Q: The target is the eukaryotic pre-rRNA-processing protein PNO1: MYKSSPQFREIPVPRHRFSPLLKEWKKIYEPLVKHLNLQVRMNLKAKRVELRTSKYTTDLGSIQKAADFVKAFMLGFNVDDAIAILRVDDLYIDSFDIKDVKTLEGDHLSRAIGRIAGKNGKVKFAIENASKTRVVLADTSIHILGSFQNIKIARDAIVSLILGSPPGKVNANLAIVSSRMKQRF

The starting binder is a nanobody, numbered sequentially along its chain: QVQLVESGGGLVQAGGSLRLSCTASGYTSNINDMAWYRQAPGKERELVAAISRGGSTKYADSVKGRFTISRDNTKNTVSLQMDSLKPEDTAVYYCNADWFDPSTLEAATFWGQGTQVTVSS

Predicted complex (target, then binder):
């Protein structure tokens, strides 16, 4: 059995993620050390999470999966959602900015953000459930975690909201698209 | 920098008993959970038993009531008493330790080399 070459990854920690990182550190490092056999360090001075392979690391893809998991946490996904990255091979994160879809400023940008979230987050929650994704809205940035096909469903719904479609129309279309996905096989 | 050394494996007849032992050396003060895993030929490595620093234990369903994990934190040893052994218990048994340094916020896991347990009919 050939050992993998030593590998190293660093994931920057944004300032607003330091407190959540400290609070959740055990939930983050445990699967990485126990299941992936990696070495993990929170480098507070450098503001990085550091990942290293160990002599016990057997899966060549483990350190990249771990890096993707930690990066998802830094983007704003909670640990319980992001951990799926370690367990499922076909999960991705798609990221885009609201302003890349449509030039919006001031009140128009604020209203677009409000349409995506909805009252008490209900619009975002409906998108997540219908598309089987998780969505993070951080400032004007949108991050979608899911399978390739599921991300497209969520992205199209969010883009429609940005372009001005009413949430009721978007939810109706989500129900149609979700029903077609279940019938495909 | 933790080394785990297992002992106590061997050949035993069904219904018999063995006691596995694992001693940790190196930076052992940062060891948290210790555990025994096993891997039979053609199968994936599976958890057999685990024990926390405080003594809380966990067992695989297939070994409950037959195996007992115990730990001596002053000697940095973990033991697995295996009673009523069955041929399906035949495997390489591995010692495992979780490690965390609160001063550097570094985490790692360590494995022993494995010890063979063979249970004959």
């Amino acid at each position: 059995m050939y050992k993998s070459s030593p590998q190293f990854r660093e994931i920057p920690v944004p300032r607003h993620r330091f407190s959540p990182l400290l609070k959740e550190w055990k939930k983050i490092y445990e699967p990485l050390v126990k299941h992936l056999n990696l070495q993990v360090r929170m480098n507070l001075k450098a503001k990085r999470v550091e990942l290293r392979t160990s002599k016990y690391t057997t899966d060549l893809g483990s350190i990249q999966k771990a890096a993707d998991f930690v990066k998802a946490f830094m983007l704003g996904f909670n640990v319980d959602d992001a951990i799926a990255i370690l367990r499922v091979d076909d999960l991705y994160i798609d990221s885009f900015d609201i302003k890349d879809v449509k030039t919006l400023e001031g009140d128009h940008l604020s209203r677009a953000i409000g349409r995506i979230a909805g009252k008490n987050g209900k619009v975002k929650f409906a998108i997540e459930n219908a598309s089987k994704t998780r969505v993070v809205l951080a400032d004007t940035s949108i991050h979608i975690l899911g399978s390739f096909q599921n991300i497209k469903i969520a992205r199209d719904a969010i883009v429609s909201l940005i372009l001005g479609s009413p949430p009721g129309k978007v939810n109706a279309n989500l129900a149609i698209v979700s029903s077609r996905m279940k019938q495909r096989f | 920098q933790v080394q785990l050394v297992e002992s106590g494996g061997g050949l035993v007849q069904a219904g018999g008993s063995l006691r596995l032992s694992c001693t940790a050396s190196g930076y052992t003060s940062n060891i948290n959970d210790m555990a025994w895993y096993r891997q039979a030929p053609g199968k994936e490595r599976e958890l057999v038993a685990a024990i926390s620093r405080g003594g809380s234990t966990k067992y695989a369903d297939s070994v409950k009531g037959r195996f007992t994990i115990s730990r001596d934190n002053t000697k940095n040893t973990v033991s697995l008493q295996m009673d009523s052994l069955k041929p399906e218990d035949t495997a390489v048994y591995y010692c495992n330790a979780d490690w965390f340094d609160p001063s550097t916020l570094e985490a790692a896991t360590f494995w022993g080399q494995g010890t063979q347990v063979t249970v004959s009919s």

Where do they meet?

A: The site spans the target's helical W25, Y29, V33 and K34, strand residues Q39 to M42, and loop residues N37, L38, L44 and Y56. The binder mostly uses CDR3, helped by D33 in CDR1 and framework W111. All structures and binding changes here are computed, not measured. Each variant is compared with the reference, the best design so far.

Q: Does L105E with T109L weaken or strengthen the binder's grip?

A: It weakens the predicted grip greatly, and no reliable pose emerges. In the reference, binder L105 lies against target M42 and L44, and T109 against target V33 and N37. A charge probably suits that greasy M42/L44 patch badly, though T109L may contribute.

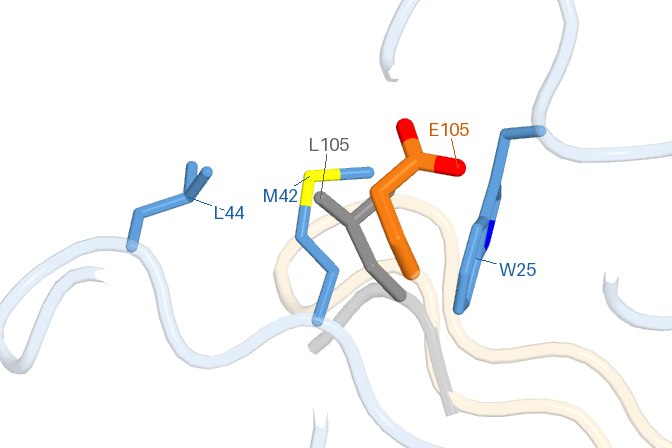
L105E beside target W25, M42 and L44, with the old side chain gray, the new one orange and the target blue. Dashes in these pictures mark polar contacts in a single prediction; a bond that most other predictions lack is treated as absent in the text.

Q: Do D98F, F100Y and T109V strengthen binding?

A: Yes, predicted binding is far stronger, and this becomes the reference. Binder position 98 trades a salt bridge with target K34 for ring contact with Y29, V33 and K34. Y100 still rests on target W25 and Y29 and adds a hydrogen bond to W25, while L105 loses its backbone hydrogen bond to that residue. V109 keeps threonine's neighbors without its hydroxyl. Better coverage of the nonpolar helix face plausibly helps, but no substitution can be credited alone.

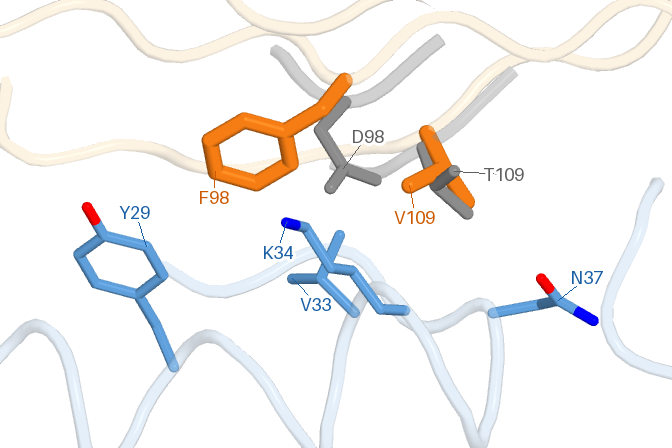
T109V and D98F with target Y29, V33, K34 and N37.

Q: Y100H with V109Y: good idea or bad idea?

A: Bad idea; predicted binding drops sharply, leaving the pose uncertain. Histidine offers target W25 and Y29 a smaller, more polar ring, and tyrosine may crowd the spot valine fills beside target V33 and N37.

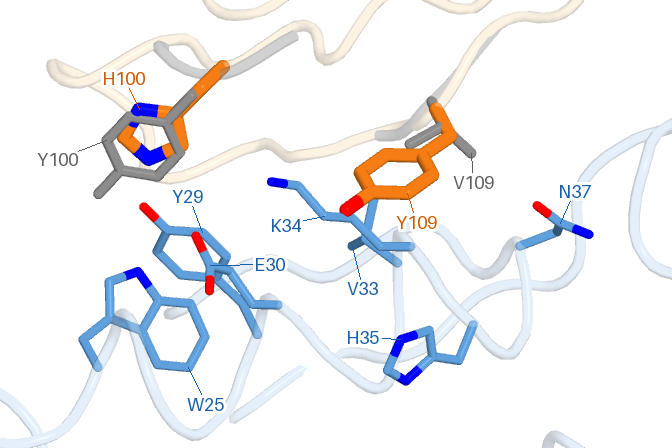
V109Y and Y100H, overlaid on the reference pose, near target W25, Y29, V33 and N37.

Q: What is the impact of Y100N, L105F and F110M?

A: Computed binding strength decreases greatly. Binder N100 loses target W25 and only grazes Y29, and M110 barely reaches target Y56, which F110 lay against. F105 keeps leucine's contacts and adds target L22, but this apparently cannot offset the loss of two aromatic rings.

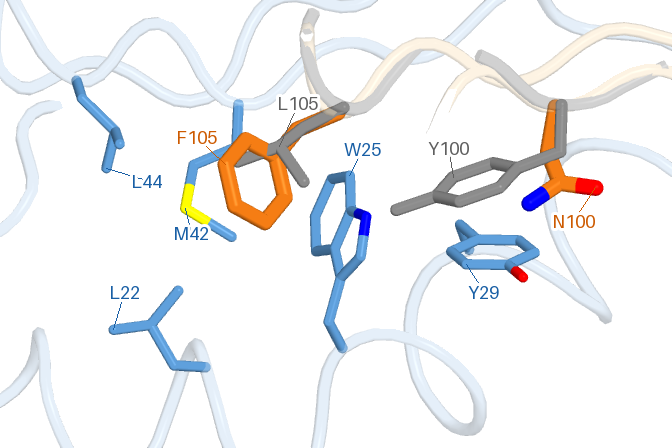
L105F and Y100N with target L22, W25, Y29, M42 and L44.

Q: Suppose Y100F, L105V and E106L were present. Would it be a poorer binder?

A: Yes, a far poorer one in the prediction, with no trustworthy pose. Phenylalanine lacks the hydroxyl for bonding to target W25, valine has less reach toward M42 and L44, and leucine removes an acid beside target R41. Any of these could matter.

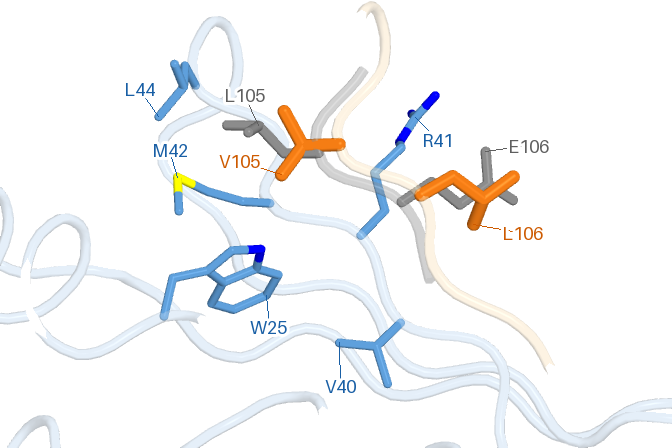
L105V and E106L with target W25, R41, M42 and L44.

Q: Do D33I, L105P and A108M weaken or strengthen the grip?

A: They weaken it severely in the model, which cannot place the binder with confidence. Isoleucine cannot keep binder D33's salt bridge to target K34. Proline has no amide hydrogen and may disturb position 105's backbone pairing with target M42. Methionine adds bulk where A108 only brushes target V33, L38 and Q39.

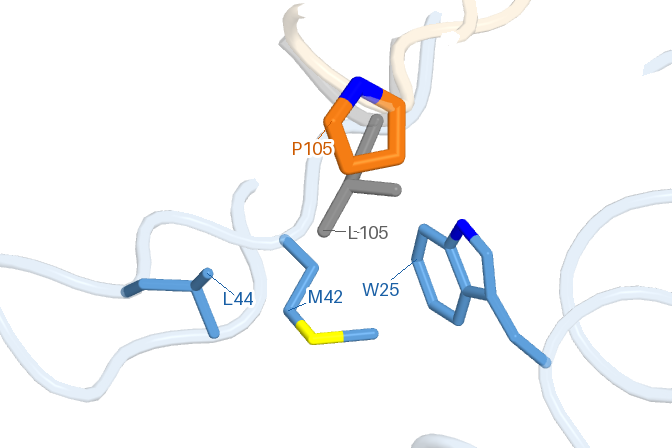
L105P, overlaid on the reference pose, by target W25, M42 and L44.

Q: Does Y100F with V109I strengthen binding?

A: No, predicted binding gets much weaker and the pose is unresolved. The chemistry changes little: one hydroxyl fewer at target W25, one carbon more beside V33 and N37. The hydrogen bond may matter, or space at binder position 109 may be tight; this pair cannot tell us which.

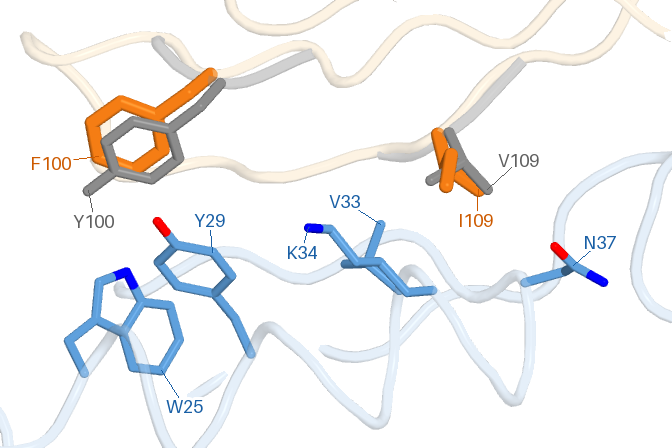
V109I and Y100F with target W25, Y29, V33 and N37.

Q: F98P, T104G and F110L: good idea or bad idea?

A: Bad idea; expected affinity plunges, with no dependable pose. The binder gives up the rings that met the target's helix and Y56. T104 only skims target R41 and M42, but glycine there, along with proline at 98, could alter the loop's shape.

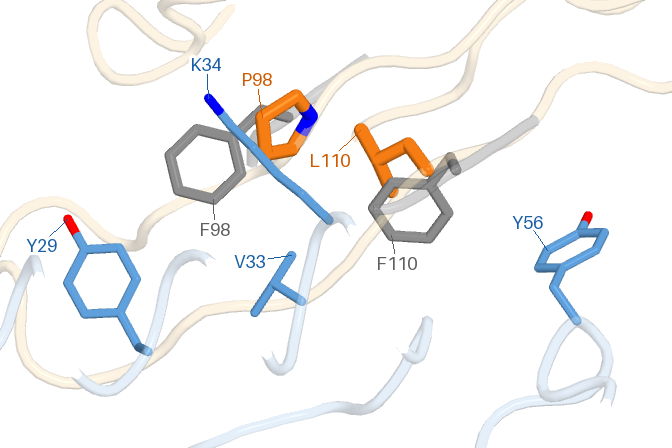
F98P and F110L with target Y29, V33, K34 and Y56.

Q: What is the impact of P102E and S103E?

A: Predicted binding strength increases, and this variant becomes the reference. Neither CDR3 position touches the target consistently, before or after, so contacts don't explain the gain. Longer-range attraction to the target's basic residues or a change in loop flexibility is possible.

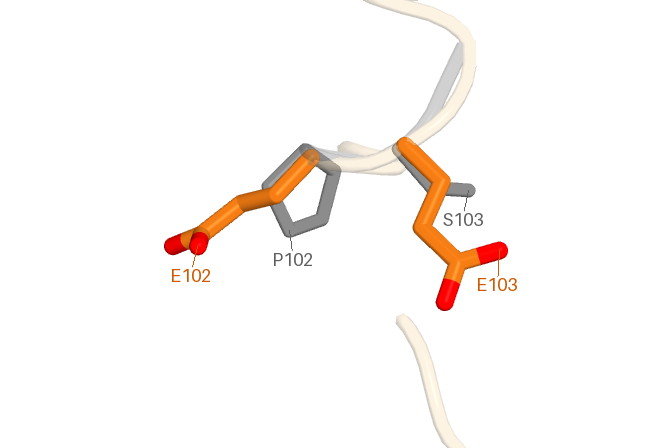
P102E and S103E, with no target residue close enough to draw.

Q: Suppose Y100R, E106D and A108M were present. Would it bind more poorly?

A: Yes, far more poorly by prediction, and its placement is unclear. Arginine puts a flexible, charged chain where a ring met target W25 and Y29. Aspartate shortens the reach toward target R41, and methionine may be too large for binder position 108.

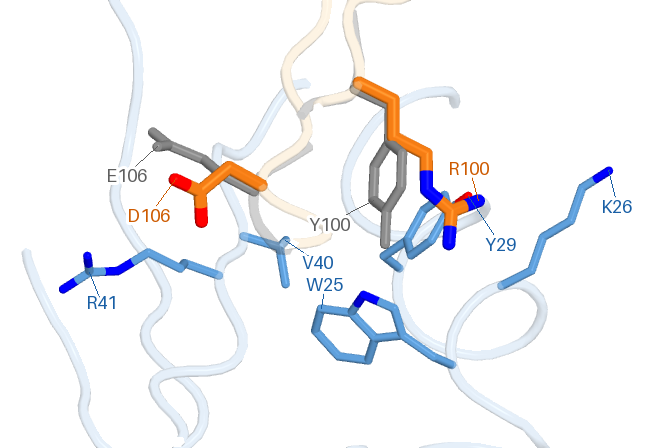
E106D and Y100R, overlaid on the reference pose, near target W25, Y29 and R41.

Q: Do D33G, F98W and E106R weaken or strengthen the grip?

A: They weaken the modelled grip greatly. Binder G33 loses the salt bridge to target K34. W98 touches K34 but no longer Y29 or V33, so the larger ring covers less of the helix. R106 still meets target R41, now pairing like charges.

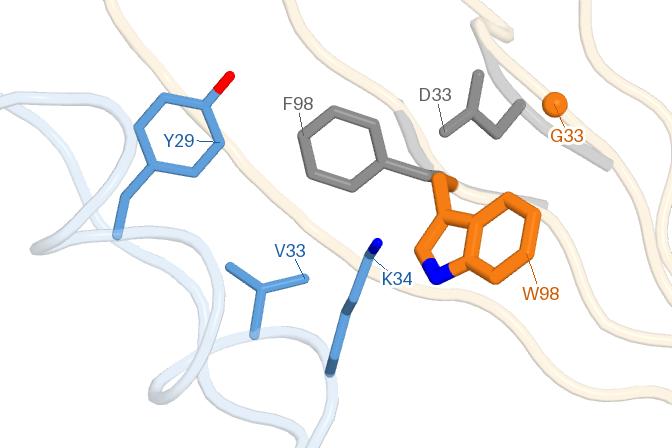
F98W and D33G with target Y29, V33 and K34.

Q: Do L105G, A108S and F110N strengthen binding?

A: No, computed binding gets far weaker. Binder G105 keeps the backbone hydrogen bond to target M42 but has no side chain for M42 and L44, suggesting that backbone pairing is not enough. S108 stays as peripheral as alanine. N110 hardly reaches target Y56, W111 loses its backbone bond there, and binder D33 ends up near the like-charged target E30.

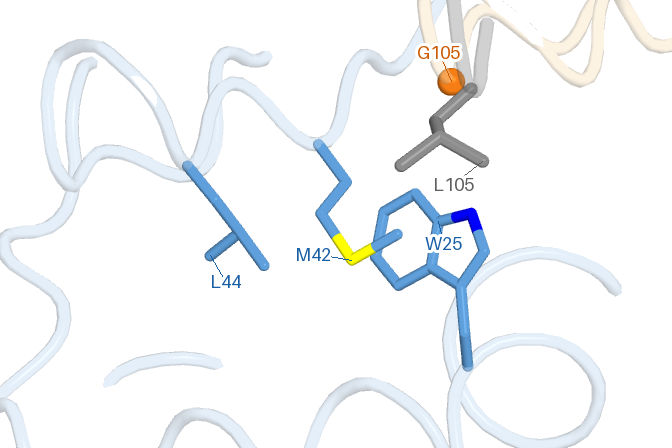
L105G with target W25, M42 and L44.

Q: L105F, E106L and F110I: good idea or bad idea?

A: Bad idea; predicted binding drops, though less steeply than in the other setbacks. Binder F105 touches target W25, M42 and L44 but loses the backbone hydrogen bond to M42. That bond survived in the earlier L105F variant, so phenylalanine need not break it. L106 meets target R41 without a complementary charge, and I110 makes only faint contact with Y56.

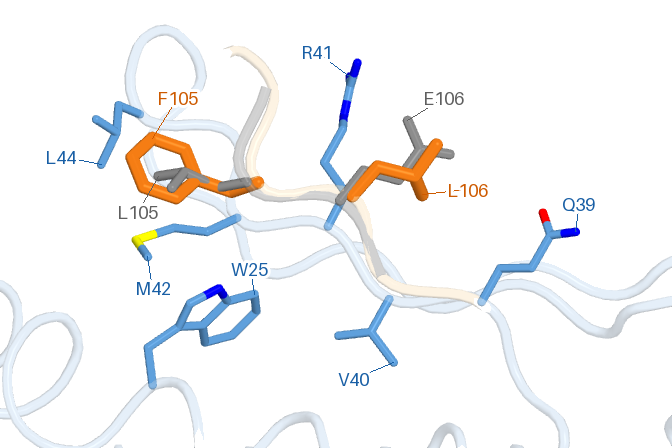
L105F and E106L with target W25, R41, M42 and L44.

Q: What is the impact of F98S, Y100V and A107V?

A: Expected binding strength decreases greatly. Binder S98 has no lasting target contact, and V100 only grazes target Y29. V107 keeps alanine's contact with Y29 and backbone bond to V40 while adding V33, and binder A108 settles against target Q39. Those gains seem too small to replace the rings.

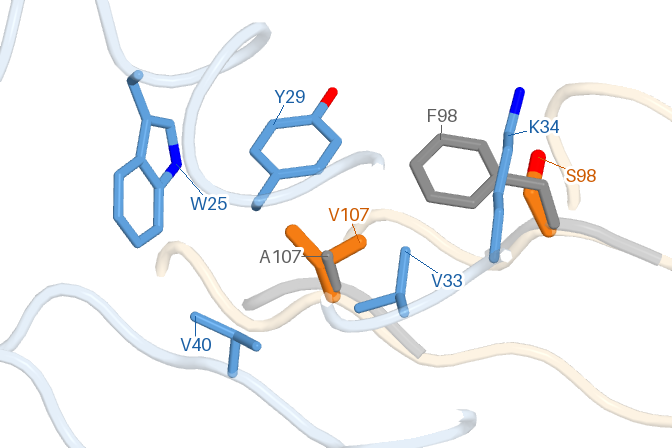
A107V and F98S with target Y29, V33, K34 and V40.

Q: Suppose D33Q, F98Y and Y100M were present. Would it be a poorer binder?

A: Yes, a much poorer one, according to the prediction. Binder Y98 keeps phenylalanine's contacts and adds a hydrogen bond to target Y29. However, Q33 loses the K34 salt bridge and M100 retains Y29 but loses W25, which probably outweighs that bond.

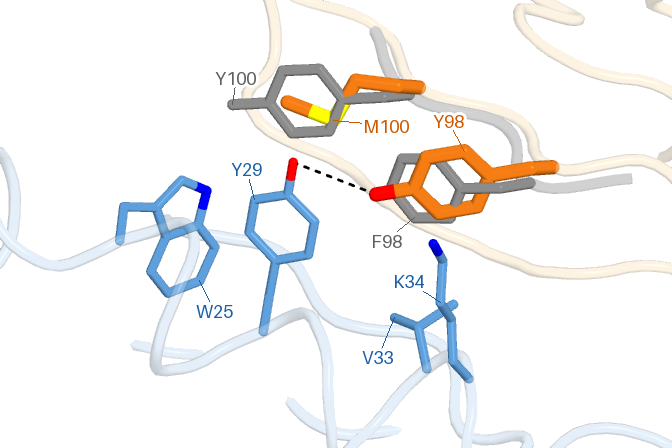
F98Y and Y100M with target W25, Y29, V33 and K34.

Q: Which design is best overall?

A: The one carrying D98F, F100Y, P102E, S103E and T109V. It is predicted to bind far better than the start, with moderate confidence in its interface: QVQLVESGGGLVQAGGSLRLSCTASGYTSNINDMAWYRQAPGKERELVAAISRGGSTKYADSVKGRFTISRDNTKNTVSLQMDSLKPEDTAVYYCNAFWYDEETLEAAVFWGQGTQVTVSS

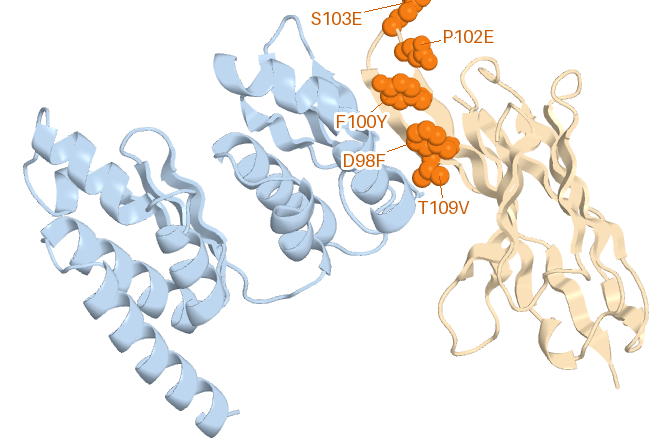
The final complex, target pale blue and binder pale orange, with side chains that differ from the start as orange spheres.

Q: What does this target want from a binder?

A: The predictions favor aromatic cover for the target's helix: binder F98 over Y29, V33 and K34, and Y100 against W25 and Y29, hydrogen-bonded to W25. Compact V109 fits beside target V33 and N37. Along the target's strand, they favor backbone bonds from binder positions 105 and 107 to M42 and V40, with leucine at 105 covering M42 and L44. Binder F110 and W111 meet target Y56, while acidic D33 and E106 face target K34 and R41. Glutamates at 102 and 103 are favored as a pair, without direct contact.

They disfavor losing those rings or acids, putting charge, proline or a smaller residue at 105, and enlarging 108 or 109. Because every variant combines substitutions, these position-by-position preferences remain inferences.